Client: How does a small helical binder hold on to a helical surface where greasy and aromatic side chains sit among polar and charged ones? That is the problem at this site on bacteriohemerythrin from an unclassified Rhodoblastus.

The target sequence is: MNLPKLPLGVPLMDRDHAVLEQMFSTLPETKDANLLPLFEAIAQEICDHFSREEIMMEQAQVPILSCHKAQHAALLREVETMRAYLATAEAKVQRHQIGFVLTHLVANHVGGVDQVTSTFLTNRSSAGAPESDSASQPACMAS

The starting minibinder is: PPTFEEIVARVALLYYRNGRPALGFRFAEELQRMGARFTPLPELRRAYEAGDDRRAIRILARQARLNQ

Backbone model:
Amino acid sequence: MNLPKLPLGVPLMDRDHAVLEQMFSTLPETKDANLLPLFEAIAQEICDHFSREEIMMEQAQVPILSCHKAQHAALLREVETMRAYLATAEAKVQRHQIGFVLTHLVANHVGGVDQVTSTFLTNRSSAGAPESDSASQPACMAS
Amino acid sequence: PPTFEEIVARVALLYYRNGRPALGFRFAEELQRMGARFTPLPELRRAYEAGDDRRAIRILARQARLNQ
């Protein structure tokens, strides 16, 4: 299960996404007793990754910061929903599908708003950043 | 606790709301191929084939137990 093969071109984001991909890939082989602890570690890493991204976006004055943060919050809510599901007996038989779901949650975020954000970060010297949050990109227009 | 079908619907809905309905539909389709039942898939397929993303969003929101 792989996130997009091509990096975004922002070292911090690319490194964090590779760490998440590695963690997701271990879910199918994880023993039942270790499934919830592994998911908790994954959830913590997602949260930490988002915090690092938000700091980087704030420092670079990325115009879509508020929209991007809102998508982080929505994704974390879905992760929490999955945590609650993992407490059920049914979850143990679906660990392969759970890994697939996590991969798609993150891939949707990476291919959408992260890609827009990486464009701003790699071109951050262009024109002084506007003071208003301008969310005209497709990934943020749906909010 | 939520059902797995509710989780699947929520994730597919994120794809639709991000303007990528084909990815959302294929995600739900592949999960069913992997052995996870997704009851609304026939309805979702009809909406997808008709290009009716608003209908697809209503189907997914209902399954996710979100307000319509």

Consultant: It has to cover the nonpolar surface while giving nearby polar groups suitable partners. All structures and outcomes here are computed predictions, with no assay behind them. Each candidate is compared with the template, meaning the best design so far.

Client: Take F4N, in the binder's first helix. The phenylalanine rests against target Y85, Q94, Q97 and V101.

Consultant: Predicted binding is reduced. Asparagine keeps only Y85, and binder I7 trades target T81 and M82 for V101. A small polar amide probably cannot cover the surface that the ring spans. F4 stays.

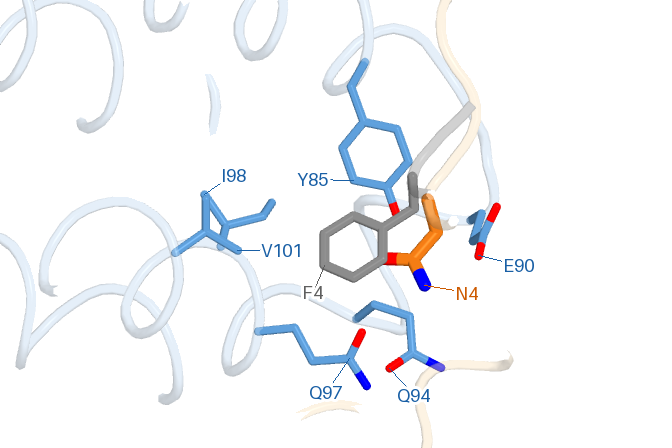
Binder mutation F4N near target Y85, Q94, Q97 and V101, with the old side chain gray, the new one orange and target residues blue. In every panel, a dashed line is a polar contact in that particular model; some don't hold up in repeat predictions, and the text doesn't count them.

Client: What about I7L with L23R? I7, in the first helix, touches target T81, M82 and Y85, while L23, in the second, has no lasting contact.

Consultant: The calculation favors the pair, which becomes the template. L7 keeps the same partners, and R23 has no consistent one. Elsewhere, binder R10 gains target T81, and binder R20 hydrogen-bonds to the backbone of target G111. Leucine's different branching may let the helix settle better, but neither mutation can be credited alone.

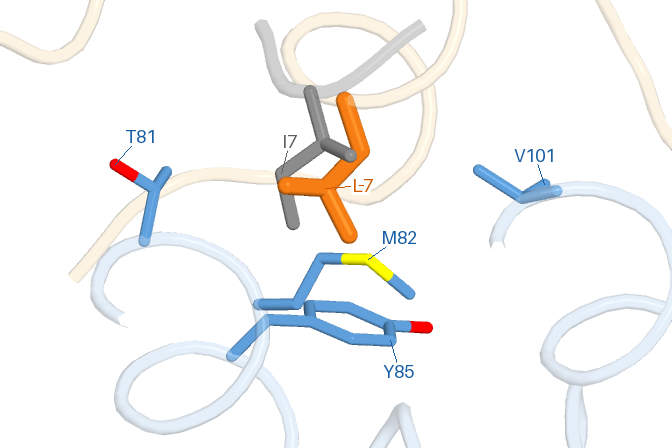
Binder mutation I7L with target T81, M82, Y85 and V101.

Client: And Y15W, further along the first helix? In the starting design, the tyrosine lies against target H104 and N108 and hydrogen-bonds to the side chain and backbone of H104.

Consultant: The modelled interaction gets stronger, and W15 is carried forward. Tryptophan keeps a hydrogen bond to H104, though not the one to its backbone, and lies against A107 and N108. The larger indole plausibly covers more surface while still offering a hydrogen-bond donor.

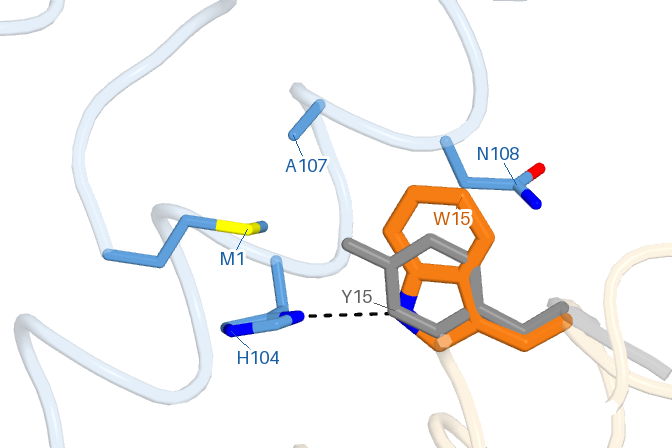
Binder mutation Y15W with target H104, A107 and N108.

Client: How does T3I fare? This threonine, at the start of the first helix, only grazes target Y85 and E90.

Consultant: Predicted binding is improved, so I3 joins the template. Isoleucine meets target T81 and the binder shifts its pose. Binder L7 gains target E78 and binder R23 reaches target P4, while binder P1 and P2 leave target T88, T81 and A84. The added nonpolar bulk may suit the methyl group of T81, though the benefit could come from the repositioning as a whole.

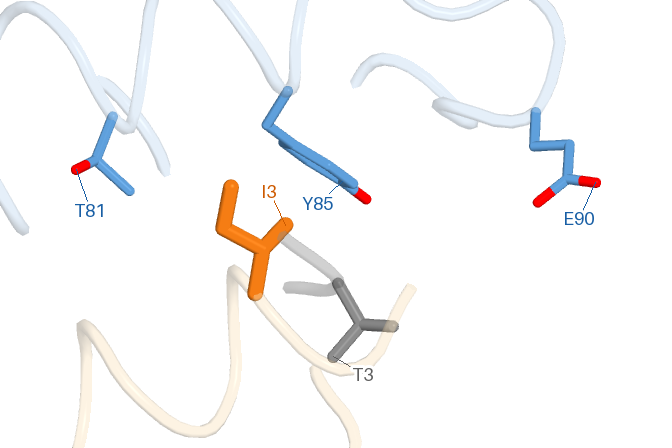
Binder mutation T3I with target T81, Y85 and E90.

Client: What of R46A, in the third helix, where the arginine has no regular target partner?

Consultant: Predicted binding is unchanged. Alanine has no partner either, so the lost charge seems to matter little there. The template keeps R46.

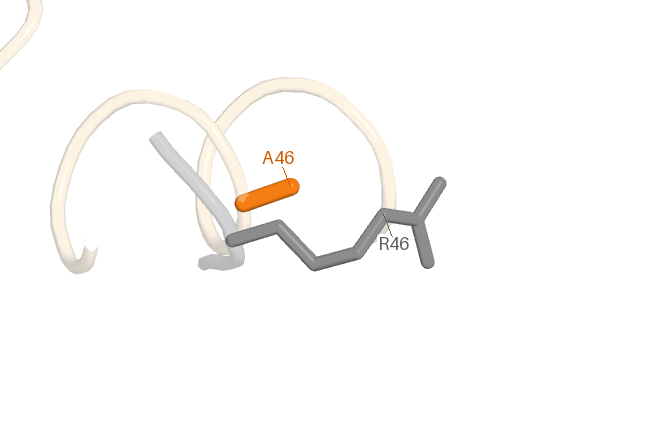
Binder mutation R46A, with no target residue near enough to draw.

Client: Consider L66E with N67P, in the binder's tail. Neither original residue engages the target.

Consultant: The calculation rates this about level with the template, and neither is kept. The glutamate and proline also stay clear of the target, presumably too distant for their charge or rigidity to count.

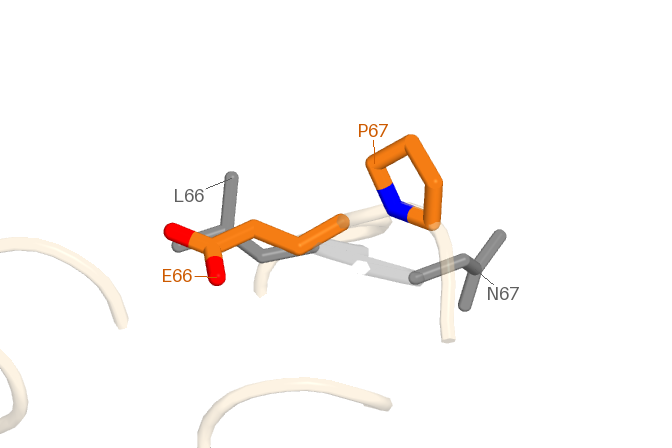
Binder mutations L66E and N67P, with no target residue close by.

Client: And D53T? That aspartate, in the fourth helix, is off the interface.

Consultant: The modelled interaction is much the same. Threonine finds no target partner, which likely explains why removing the charge has little effect. D53 remains.

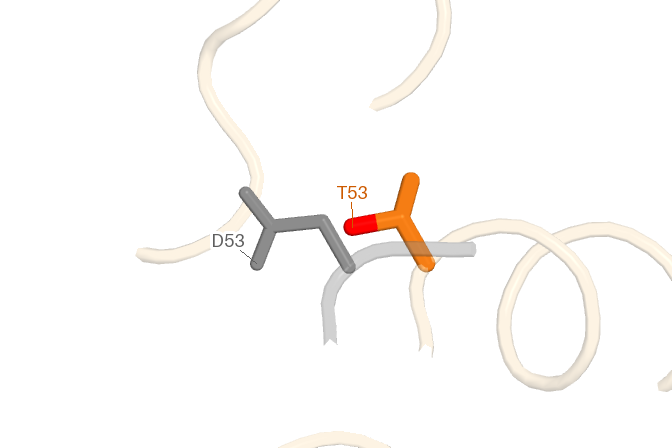
Binder mutation D53T, with no target residue in drawing range.

Client: Suppose the second helix takes L31Y and M34I. L31 touches target Q97, F100 and V101. M34 touches target H96, Q97 and F100, and its backbone hydrogen-bonds to Q97.

Consultant: This candidate is disfavored by the calculation and is dropped. Y31 keeps leucine's partners, but I34 loses H96 and the hydrogen bond. Binder I3 also leaves target T81, although binder F4 and V11 gain target I98 and H104, respectively. Branched isoleucine may lack methionine's reach, or tyrosine may be too bulky. The pair does not reveal which is responsible.

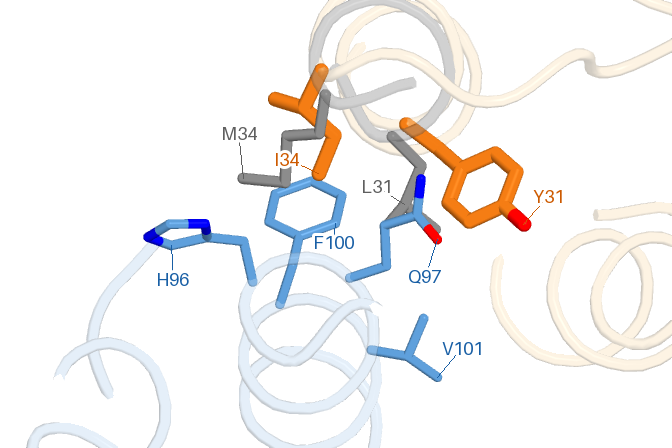
Binder mutations L31Y and M34I with target H96, Q97, F100 and V101.

Client: What if D53T is combined with N67P? Neither the fourth-helix aspartate nor the tail asparagine holds on to the target.

Consultant: Predicted binding stays about where it was, as does the template. Neither replacement makes a lasting contact. Binder R23 loses target P4, which suggests that this contact contributes little.

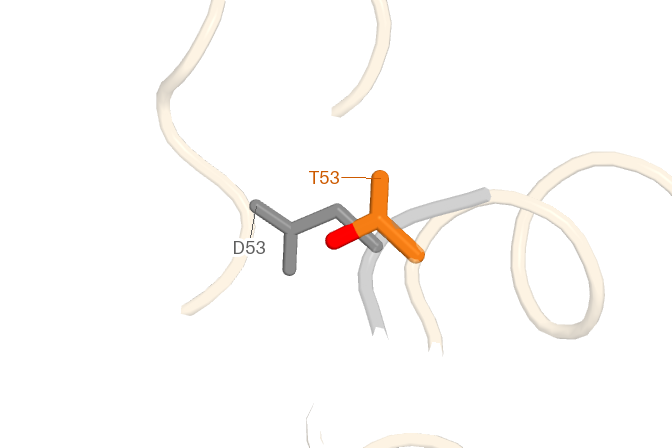
Binder mutation D53T from this pair, with no target residue nearby.

Client: How about F27H, in the second helix? The phenylalanine sits against target F100, V101 and H104.

Consultant: Predicted binding is weaker, so F27 stays. Histidine keeps those partners and even adds a hydrogen bond to H104, while binder R23 loses target P4. A smaller, polar ring probably suits F100 and V101 less well, and the hydrogen bond may not repay the cost of taking histidine out of water.

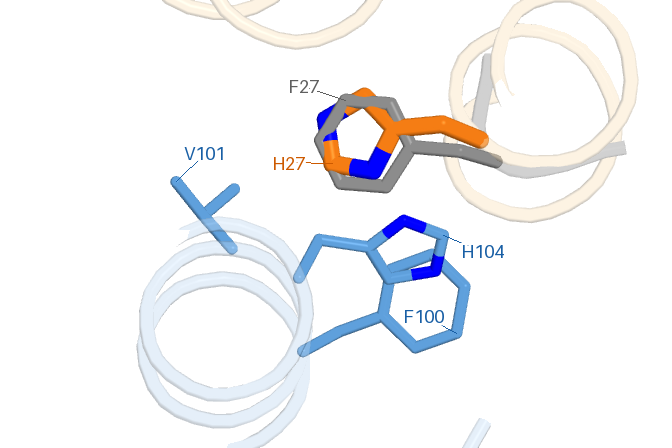
Binder mutation F27H with target F100, V101 and H104.

Client: And N67P alone, replacing the tail asparagine that has no target partner?

Consultant: The calculation shows no real preference, and the template keeps N67. Proline makes no lasting contact, so stiffening the tail seems irrelevant to the interface.

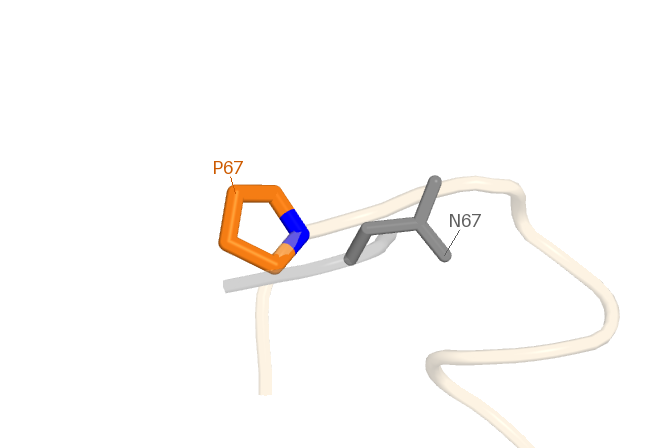
Binder mutation N67P, with no target residue close enough to show.

Client: What happens with T39S and R46A together? T39 is in a loop and R46 in the third helix, both without sustained target contact.

Consultant: Predicted binding is essentially unchanged, and neither is adopted. The smaller side chains also remain off the interface, the likely reason. Binder R23 again lets go of target P4 at no evident cost.

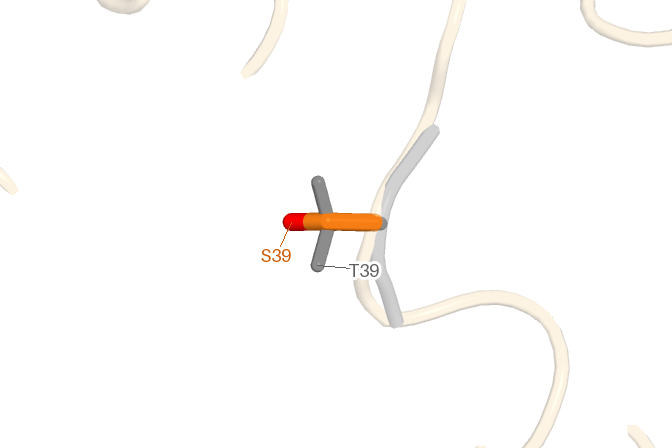
Binder mutation T39S from this pair, with no target residue in range.

Client: Take E49R and Q63K, in the third and fourth helices. Neither original side chain has a regular target partner.

Consultant: The modelled interaction gets neither stronger nor weaker, so the template stands. The binder becomes more positive, but R49 and K63 find nothing on the target to pair with, which probably leaves that charge of little use.

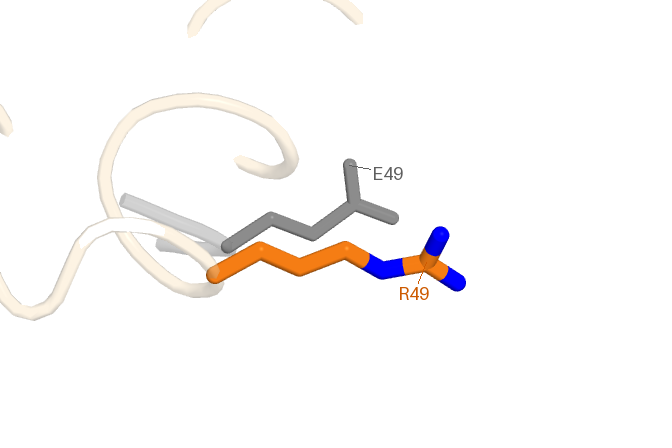
Binder mutation E49R from this pair, with no target residue close by.

Client: Does Q63K alone, at that uninvolved fourth-helix glutamine, behave differently?

Consultant: No, predicted binding is again about equal to the template's. Lysine stays out of the interface, consistent with the paired result, and Q63 is retained.

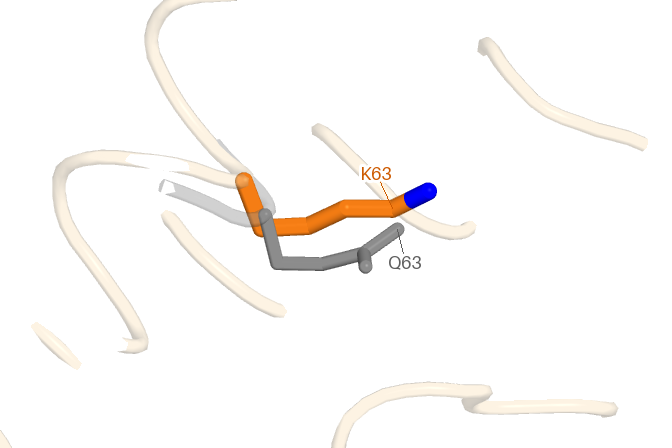
Binder mutation Q63K, with no target residue near enough to appear.

Client: What about W15Y in the present template? The first-helix tryptophan hydrogen-bonds to target H104 and lies against A107 and N108.

Consultant: The modelled interaction gets weaker, and W15 stays. Tyrosine still hydrogen-bonds to H104 and touches H104 and N108, but misses A107. Binder V11 gains target H104, and binder R23 loses target P4. With the earlier Y15W result, this suggests that the indole's broader coverage matters, since both rings can make a hydrogen bond.

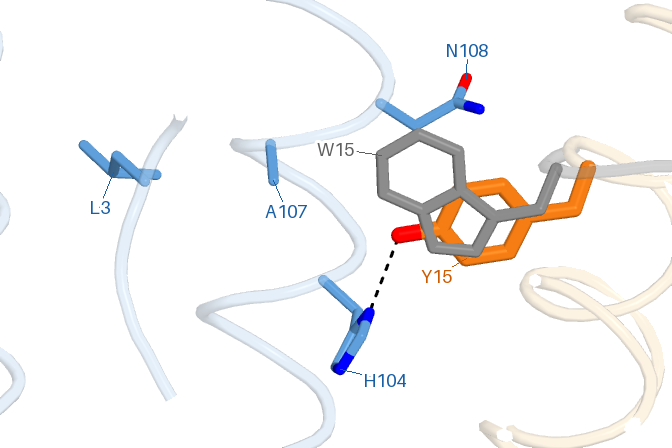
Binder mutation W15Y with target L3, H104, A107 and N108.

Client: And R23I, in the second helix, where arginine touches target P4?

Consultant: Predicted binding holds about steady, so R23 remains. Isoleucine also touches target P4, and binder W15 gains target L3. Positive charge appears unnecessary here, since a nonpolar side chain serves about as well.

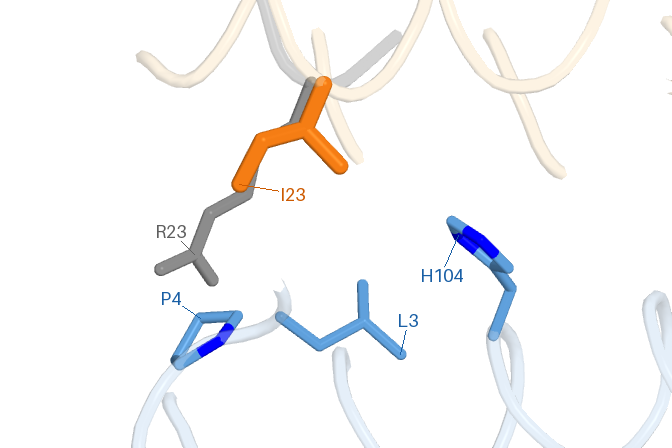
Binder mutation R23I with target L3, P4 and H104.

Client: Which design comes out best overall?

Consultant: The template carrying T3I, I7L, Y15W and L23R. Its predicted binding is far stronger than the starting design's, and its interface is modelled with confidence.

Its sequence is: PPIFEELVARVALLWYRNGRPARGFRFAEELQRMGARFTPLPELRRAYEAGDDRRAIRILARQARLNQ

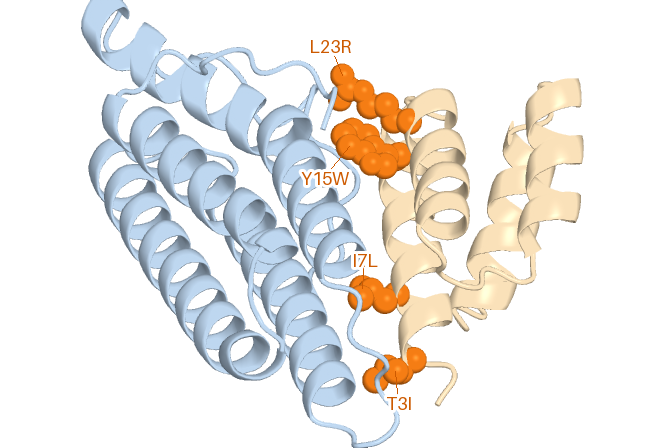
The whole final complex, with the target pale blue, the binder pale orange and the side chains that differ from the start as orange spheres.

Client: So what does this target want from a binder?

Consultant: The predictions favor a largely nonpolar face on the binder's first two helices, edged with polar contacts. On the first, they favor isoleucine at position 3 against target T81, phenylalanine at 4 over target Y85 and V101, and tryptophan at 15, which covers target A107 and N108 and hydrogen-bonds to H104. Binder L7 lies against target E78, M82 and V101, though it was favored only as part of a pair. On the second helix, binder F27, L31 and M34 surround target F100, with M34 also reaching target H96 and Q97.

Other contacts are present but were never varied: binder R10 forms a salt bridge with target E78, binder V11 touches target L105, binder N18 hydrogen-bonds to target N108, and binder E30 rests against target F100. Position 23 accepts arginine or isoleucine, and the mutations away from the interface make little predicted difference.

The predictions argue against tyrosine in place of W15, against L31Y combined with M34I, and against smaller polar replacements for F4 or F27, even when one brings a new hydrogen bond.